Designing a minibinder against a bacterial ABC transporter domain

The surface covered by the binder was a loop and its neighboring helices on a bacterial ABC transporter domain-containing protein. Every structure and binding effect described here came from calculation rather than experiment.

Target sequence: MKPVLMCRDVIVDFDGFRALQGVDLTVYPHEVRFLIGPNGAGKTTLLDVICGRTRATDGRVMFFSHDITKQPEYEIVQMGIARKFQSPSIFPFLTVWENMELAIRQDRRLRSVLRAKRTEKEEEIMAAQLERMGLLDERHRLAGTLSHGQKQWLEIGMQLIQRPQLLLLDEPIAGMSAAERERTGEWLHEIAEHCAVIIVEHDMDFVRRYSKQVTVMHEGKVLCEGSIDEVQQNEQVIDVYLGRRKNACYVSGM

Starting 86-residue binder: MSNNVKISPKPGSKLDPDDPEYESVSYLVDSPEFGLLAVLNFKEGDGFRSVITNENGEVLLEKTLSKEQIKENMEEVFKIYEEQNQ

Here is the predicted structure of the unmutated complex.
Amino acid sequence: MKPVLMCRDVIVDFDGFRALQGVDLTVYPHEVRFLIGPNGAGKTTLLDVICGRTRATDGRVMFFSHDITKQPEYEIVQMGIARKFQSPSIFPFLTVWENMELAIRQDRRLRSVLRAKRTEKEEEIMAAQLERMGLLDERHRLAGTLSHGQKQWLEIGMQLIQRPQLLLLDEPIAGMSAAERERTGEWLHEIAEHCAVIIVEHDMDFVRRYSKQVTVMHEGKVLCEGSIDEVQQNEQVIDVYLGRRKNACYVSGM
Amino acid sequence: MSNNVKISPKPGSKLDPDDPEYESVSYLVDSPEFGLLAVLNFKEGDGFRSVITNENGEVLLEKTLSKEQIKENMEEVFKIYEEQNQ
Repeated sequence: MKPVLMCRDVIVDFDGFRALQGVDLTVYPHEVRFLIGPNGAGKTTLLDVICGRTRATDGRVMFFSHDITKQPEYEIVQMGIARKFQSPSIFPFLTVWENMELAIRQDRRLRSVLRAKRTEKEEEIMAAQLERMGLLDERHRLAGTLSHGQKQWLEIGMQLIQRPQLLLLDEPIAGMSAAERERTGEWLHEIAEHCAVIIVEHDMDFVRRYSKQVTVMHEGKVLCEGSIDEVQQNEQVIDVYLGRRKNACYVSGM
Repeated sequence: MSNNVKISPKPGSKLDPDDPEYESVSYLVDSPEFGLLAVLNFKEGDGFRSVITNENGEVLLEKTLSKEQIKENMEEVFKIYEEQNQ
């Protein structure tokens, strides 16, 4: 199976500080890849490179067969890479339904198809997406009145309705209740049926419960990849979280 | 957990909830995902016509709002605007 994303020796240098020091990453279709590591490991910088917000100093980024290393952010979005940032980007003064209407109308593939029946088809797609998210009954409610977790779900739905091939999630469960986190974890596998996902998280109980493939970053490099069990037994990972720094173990069960 | 959407008044206007024309104010929205939008409110009968456009002037949404509905919308707008000015 050909990869959706391939990063080769990606370097990012901010005036002498190397935020990324030669990162390799390969992500396949229908994969959910958890990206973990201490603060300052380069996780957000890597997402910024993939979505074109930050230009790599060296290395290559391939999206399917396309070299996107030097492509601007707006072109990368049009190619099918979507990014959800840590804070939600919803319109609280619009209803749930209206937020979805704005999002679906950004999808270029739908704008040019069946103009006479566009609204009916859009309504079907929006309703189906909201039902999968558990927000259909809330569709006429102002988005600003939603819970924090519901706002995060709405933003994810707004990205998904544009039908990306790769979805980048930066700490999407921050501030959620335990029940909301559990529902989000179950949804990741449903989302993966339609696109590849890279998700940055620090909640190790969530990672342990919902991950299949994990990439550990430290100081701008990939330390190892594998299942959570393989990663937690890796000596380099243990040293980063426990050893000479006198830190409590940040990986559950370490 | 602030929202990434930013609100600003149109040039020459204010977002002031004590202004008697506050509920009819048009404003700008800067969205990381959608770019710069304008929300244009026009008095229409006993309510308002609300139109949302992008930078190119394309209409993205258009709706009719009652006085109560626009009041609720502006309360959410002001929450965002107030948080920006902390």

The target loop ran from Ser87 to Leu94, with Glu98, Leu102, Gln106 and Met158 nearby. Replacements were all in the binder, each round building on the best design so far, and were carried forward only where stated.

Round 1 put aspartate in place of Glu76, and the variant was predicted to associate far less readily than the starting design. The glutamate had reached from the binder's helix to target Pro92, Phe93 and Gly144, whereas the variant had no reliable pose. Both residues are acidic, so the shorter reach probably mattered.

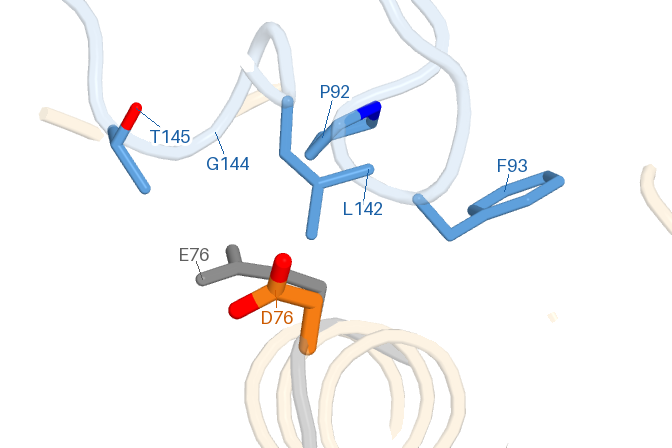
Aspartate in place of Glu76, overlaid on the earlier pose near target Pro92, Phe93 and Gly144 (old side chain gray, new orange, target blue). The close-ups each come from a single predicted structure, whose polar contacts are dashed; the description keeps to bonds found in a majority of the models.

Round 2 combined glutamine in place of Leu37, arginine in place of Glu76 and leucine in place of Ile80. For predicted binding, this was highly detrimental. Polar Gln37 only grazed target Phe91, Arg76 left target Pro92 and Gly144, and Leu80 left target Phe93. Poorer cover of the two rings was a plausible cause.

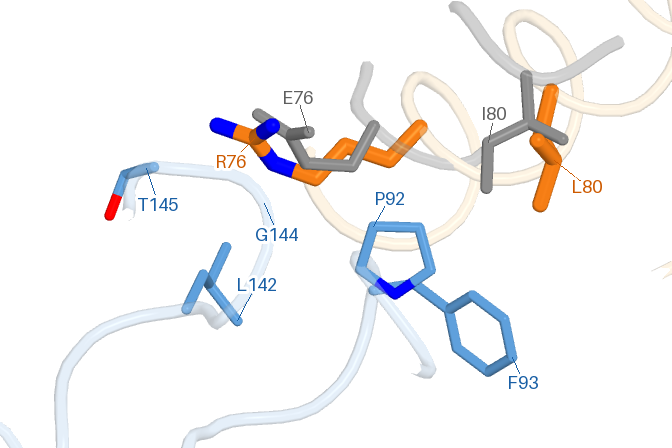
Arg76 and Leu80 near target Pro92, Phe93 and Leu142.

Round 3 placed leucine at both Phe34 and Ile52, and histidine at Leu61. Predicted engagement faded sharply. The original strand residues had covered a largely nonpolar target patch including Phe91, Leu94 and Leu102. No dependable pose remained, and the three effects could not be separated.

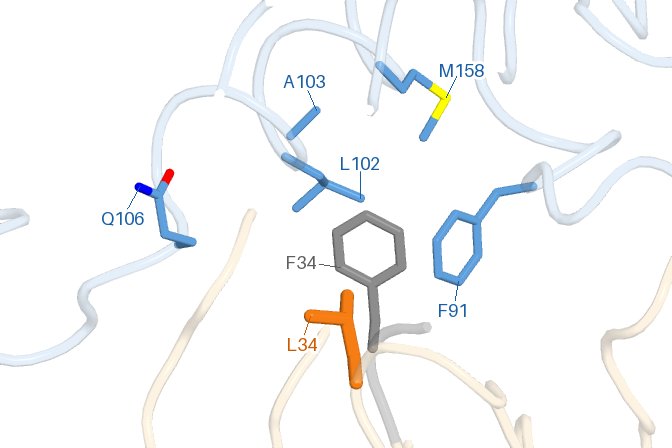
Leucine in place of Phe34, near target Phe91, Leu102 and Met158.

Round 4 tried threonine in place of Asn4, methionine in place of Ser31, tyrosine in place of Asn73 and phenylalanine in place of Glu76. Computed affinity fell steeply. Asn4 had hydrogen-bonded along target Ser87 to Ser89, and the others had bordered target Phe91 or Phe93. Lost bonds or crowding might explain why no pose could be trusted.

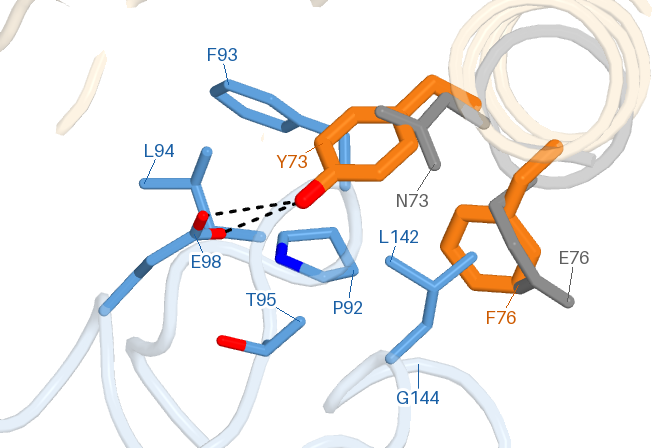
Phe76 and Tyr73 near target Pro92, Phe93 and Leu94.

Round 5 introduced methionine in place of Glu33, aspartate in place of Asn56 and glutamine in place of Asn73. The predicted effect on binding was favorable, and all three were kept. Glu33 had sat near the like charge of target Glu155, while Met33 packed against target Met158 and Gln159. Relief of that repulsion was a likely contributor, though untested alone. Gln73 rested on target Phe93 instead of bonding to its backbone, and Asp56 made no lasting contact.

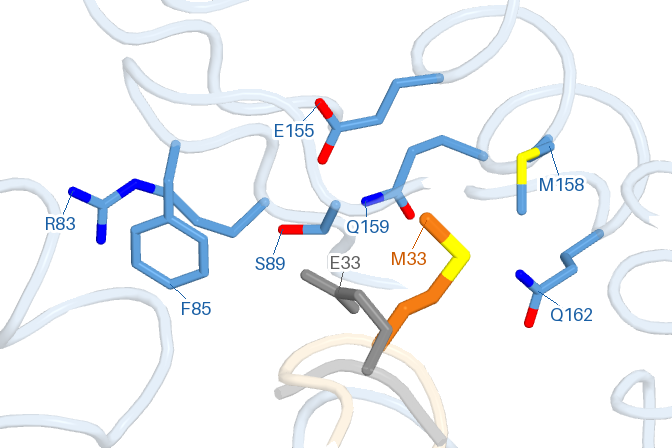
Methionine in place of Glu33, near target Glu155, Met158 and Gln159.

Round 6 put leucine in place of Phe34, this time alone. The variant was predicted to associate more readily than the best design so far and succeeded it. Leu34 gave up target Met158 but kept Phe91, Leu102 and Ala103, and its backbone gained a hydrogen bond to target Gln106, as did binder Asn54. The smaller side chain may have allowed closer seating. This suggested that round 3 had suffered from its other replacements, although the surrounding binder had since changed.

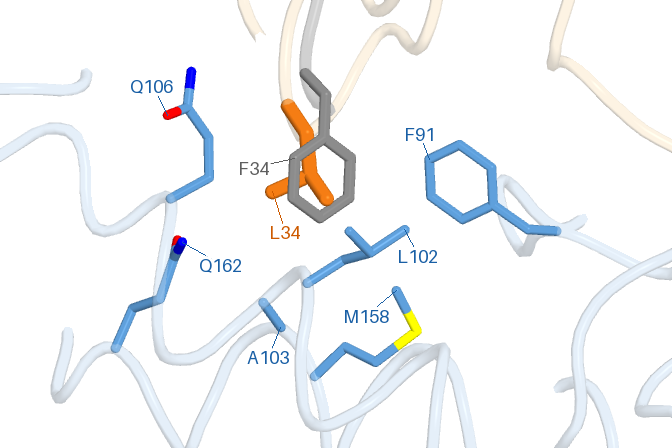
Leucine in place of Phe34, near target Phe91, Leu102 and Gln106.

Round 7 used threonine in place of Met1, leucine in place of Asn4, and tyrosine in place of both Val29 and Val39. As far as modelled binding went, the set was very detrimental. The pose shifted, and Leu4, whose side chain cannot hydrogen-bond, lost its hold on target Ser87 to Ser89. Tyr29 bonded to the backbone of target Ile90 and Tyr39 met target Phe93, apparently without compensating.

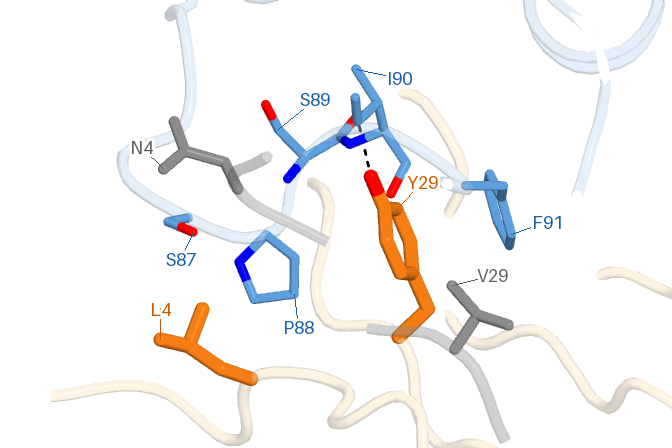
Leu4 and Tyr29 near target Ser87 to Phe91, with the old binder overlaid on the new pose.

Round 8 had tyrosine in place of Met1, serine in place of Asn4 and threonine in place of Pro32. Engagement was predicted to weaken. Ser4 bonded to target Ser89 but lacked asparagine's links to Ser87 and Pro88. Tyr1 lost a backbone bond to target Ser87, and Thr32 no longer lay against target Ser89, so the grip on this loop seemed looser.

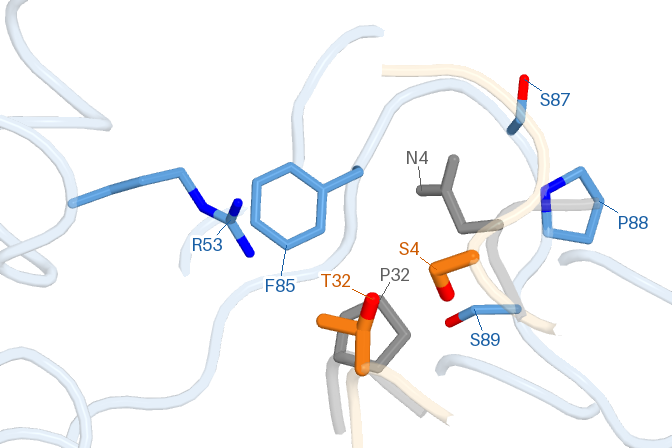
Ser4 and Thr32 near target Phe85, Ser87 and Ser89.

With glutamine in place of Met1 in round 9, predicted affinity stayed about where it was. The backbone bond to target Ser87 disappeared, suggesting that it was dispensable and that the previous two losses arose elsewhere.

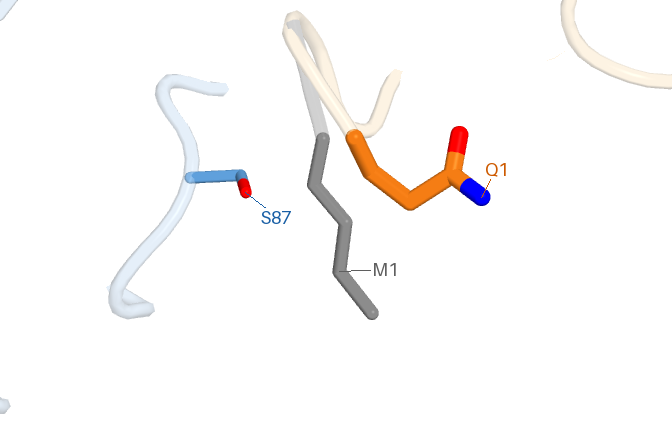
Glutamine in place of Met1, near target Ser87.

Round 10 brought serine in place of Asn3, arginine in place of Met33, phenylalanine in place of Leu34 and glycine in place of Val77. The computed effect on binding was strongly unfavorable. Arg33 formed hydrogen bonds with target Gln106, Met158 and Gln159, but Ser3 left target Pro92 and Phe34 reversed an earlier gain. Gly77 hardly reached target Phe93, and glycine also tends to destabilize helices.

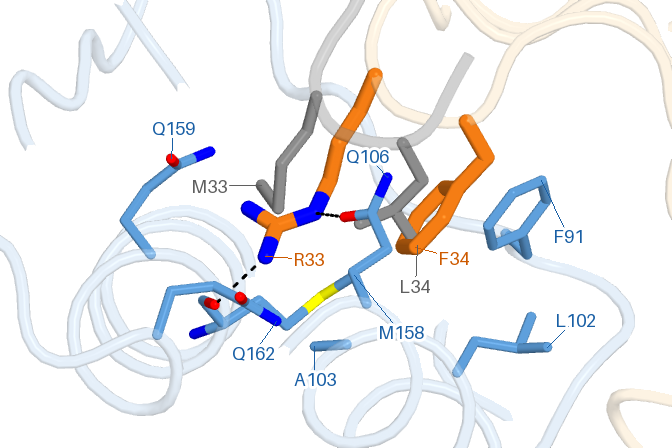
Phe34 and Arg33 near target Gln106, Met158 and Gln159.

Round 11 set lysine in place of Tyr27, aspartate in place of Glu76 and threonine in place of Val77. The variant was expected to associate much less readily than the best design so far. All three original residues had packed on target Phe93. Now only Lys27 brushed it, consistent with a ring poorly served by these charged or polar neighbors.

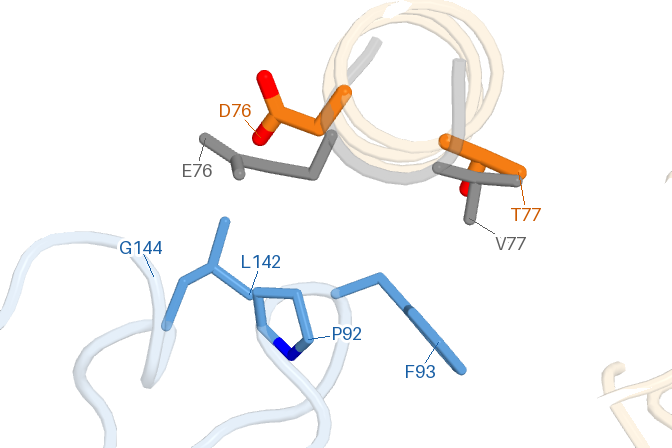
Asp76 and Thr77 near target Pro92 and Phe93.

In round 12, alanine in place of Gln73 was roughly neutral for predicted binding. Alanine still touched target Phe93, so the longer side chain apparently added little.

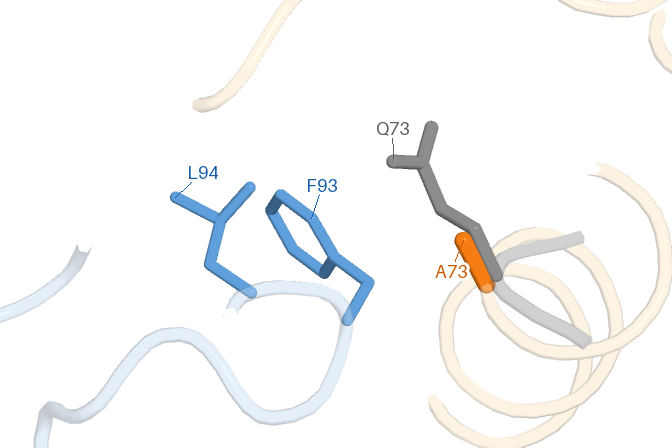
Alanine in place of Gln73, near target Phe93 and Leu94.

Round 13 combined lysine in place of Ser8, phenylalanine in place of Tyr27, arginine in place of Lys63 and methionine in place of Glu76. Modelled engagement intensified, and all four were carried forward. Glu76 had by then been packing only on target Phe93, whereas Met76 also covered Pro92 and Gly144. A flexible, nonpolar chain plausibly suited that spot, though it was not tested alone. Phe27 stayed on target Phe93, Arg63 preserved the salt bridge to target Glu98, and Lys8 had no steady partner.

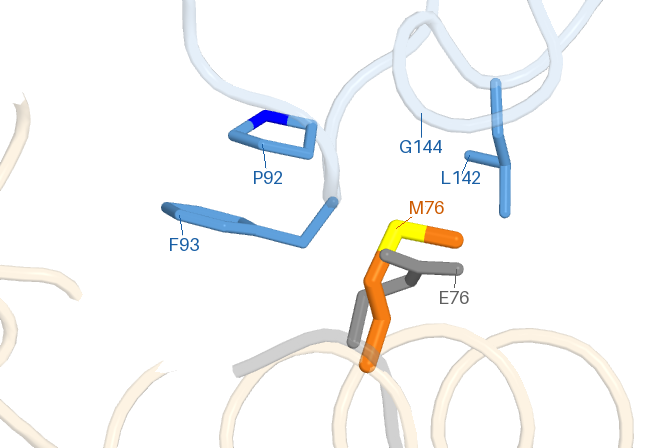
Methionine in place of Glu76, near target Pro92, Phe93 and Gly144.

Round 14 restored tyrosine in place of Phe27, and computed affinity held about level. Either ring packed against target Phe93, so removing the hydroxyl was unlikely to explain the previous gain. Phe27 stayed.

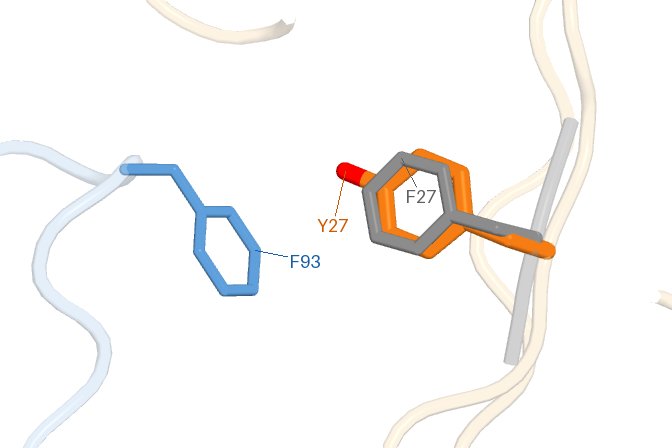
Tyrosine in place of Phe27, beside target Phe93.

Round 15 tried tyrosine in place of both Val5 and Glu58, glutamine in place of Asp56 and methionine in place of Val77. The predicted effect on binding was unfavorable. Tyr5 gained target Pro92 and a hydrogen bond to the Ile90 backbone, but binder Asn3 lost those same partners, as though displaced by the ring. Met77 still met target Phe93, and the other two made little or no contact.

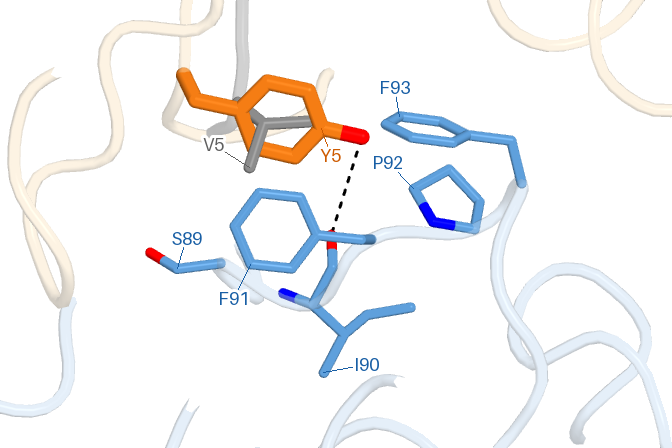
Tyrosine in place of Val5, near target Ser89 to Phe93.

Round 16 put methionine in place of Phe27, threonine in place of Asp56, lysine in place of Arg63 and isoleucine in place of Glu72. The variant was predicted to associate less readily than the best design so far. Lys63 kept the salt bridge to target Glu98, and Thr56 made no steady contact. Likelier causes were Met27 losing target Phe93 and Ile72 drawing away from target Leu142.

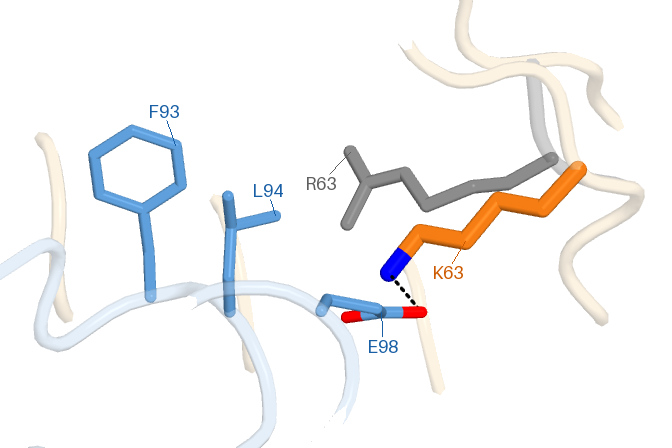
Lysine in place of Arg63, near target Glu98.

In round 17, serine in place of Arg63 was detrimental to predicted binding. Short and uncharged, serine scarcely reached target Glu98, and the lost salt bridge was the probable reason.

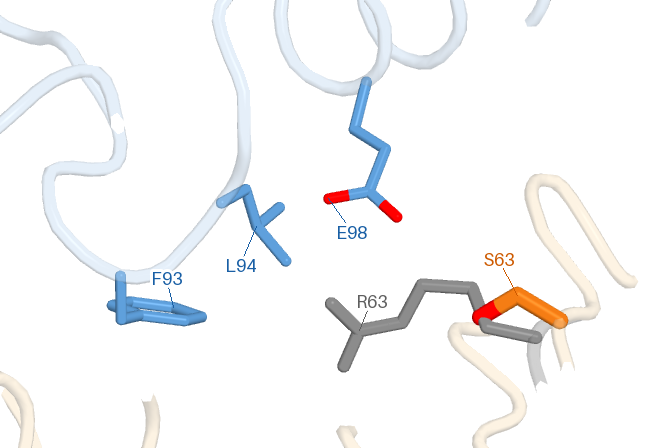
Serine in place of Arg63, near target Leu94 and Glu98.

The best design overall came from round 13, with a confidently modelled interface and far better predicted binding than the start. It carried Lys8, Phe27, Met33, Leu34, Asp56, Arg63, Gln73 and Met76.

Final binder: MSNNVKIKPKPGSKLDPDDPEYESVSFLVDSPMLGLLAVLNFKEGDGFRSVITNEDGEVLLERTLSKEQIKEQMEMVFKIYEEQNQ

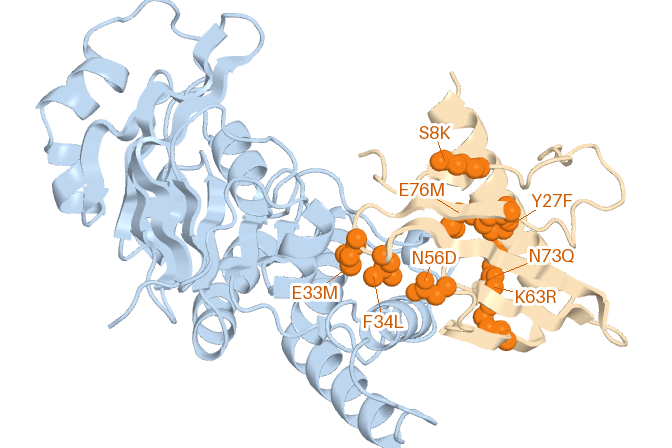
The final complex, with the target pale blue, the binder pale orange and side chains that differ from the start as orange spheres.

The predictions favored largely nonpolar cover for target Phe91, Pro92 and Phe93: an aromatic ring at binder position 27, leucine at 34, methionine at 76, and the original Val29, Leu37, Val77 and Ile80. Around this core, they favored binder Asn3 and Asn4 hydrogen-bonding to the target loop, uncharged Met33 beside target Glu155, and a long positive side chain at binder position 63 facing target Glu98. Binder positions 1 and 73 each tolerated a replacement. Only the preferences at 34 and 63, and against aspartate at 76, rested on single replacements that changed the outcome. The combined rounds also argued against replacing binder Asn4, crowding it and Asn3 with bulky residues, or stripping nonpolar cover from the target's two phenylalanines.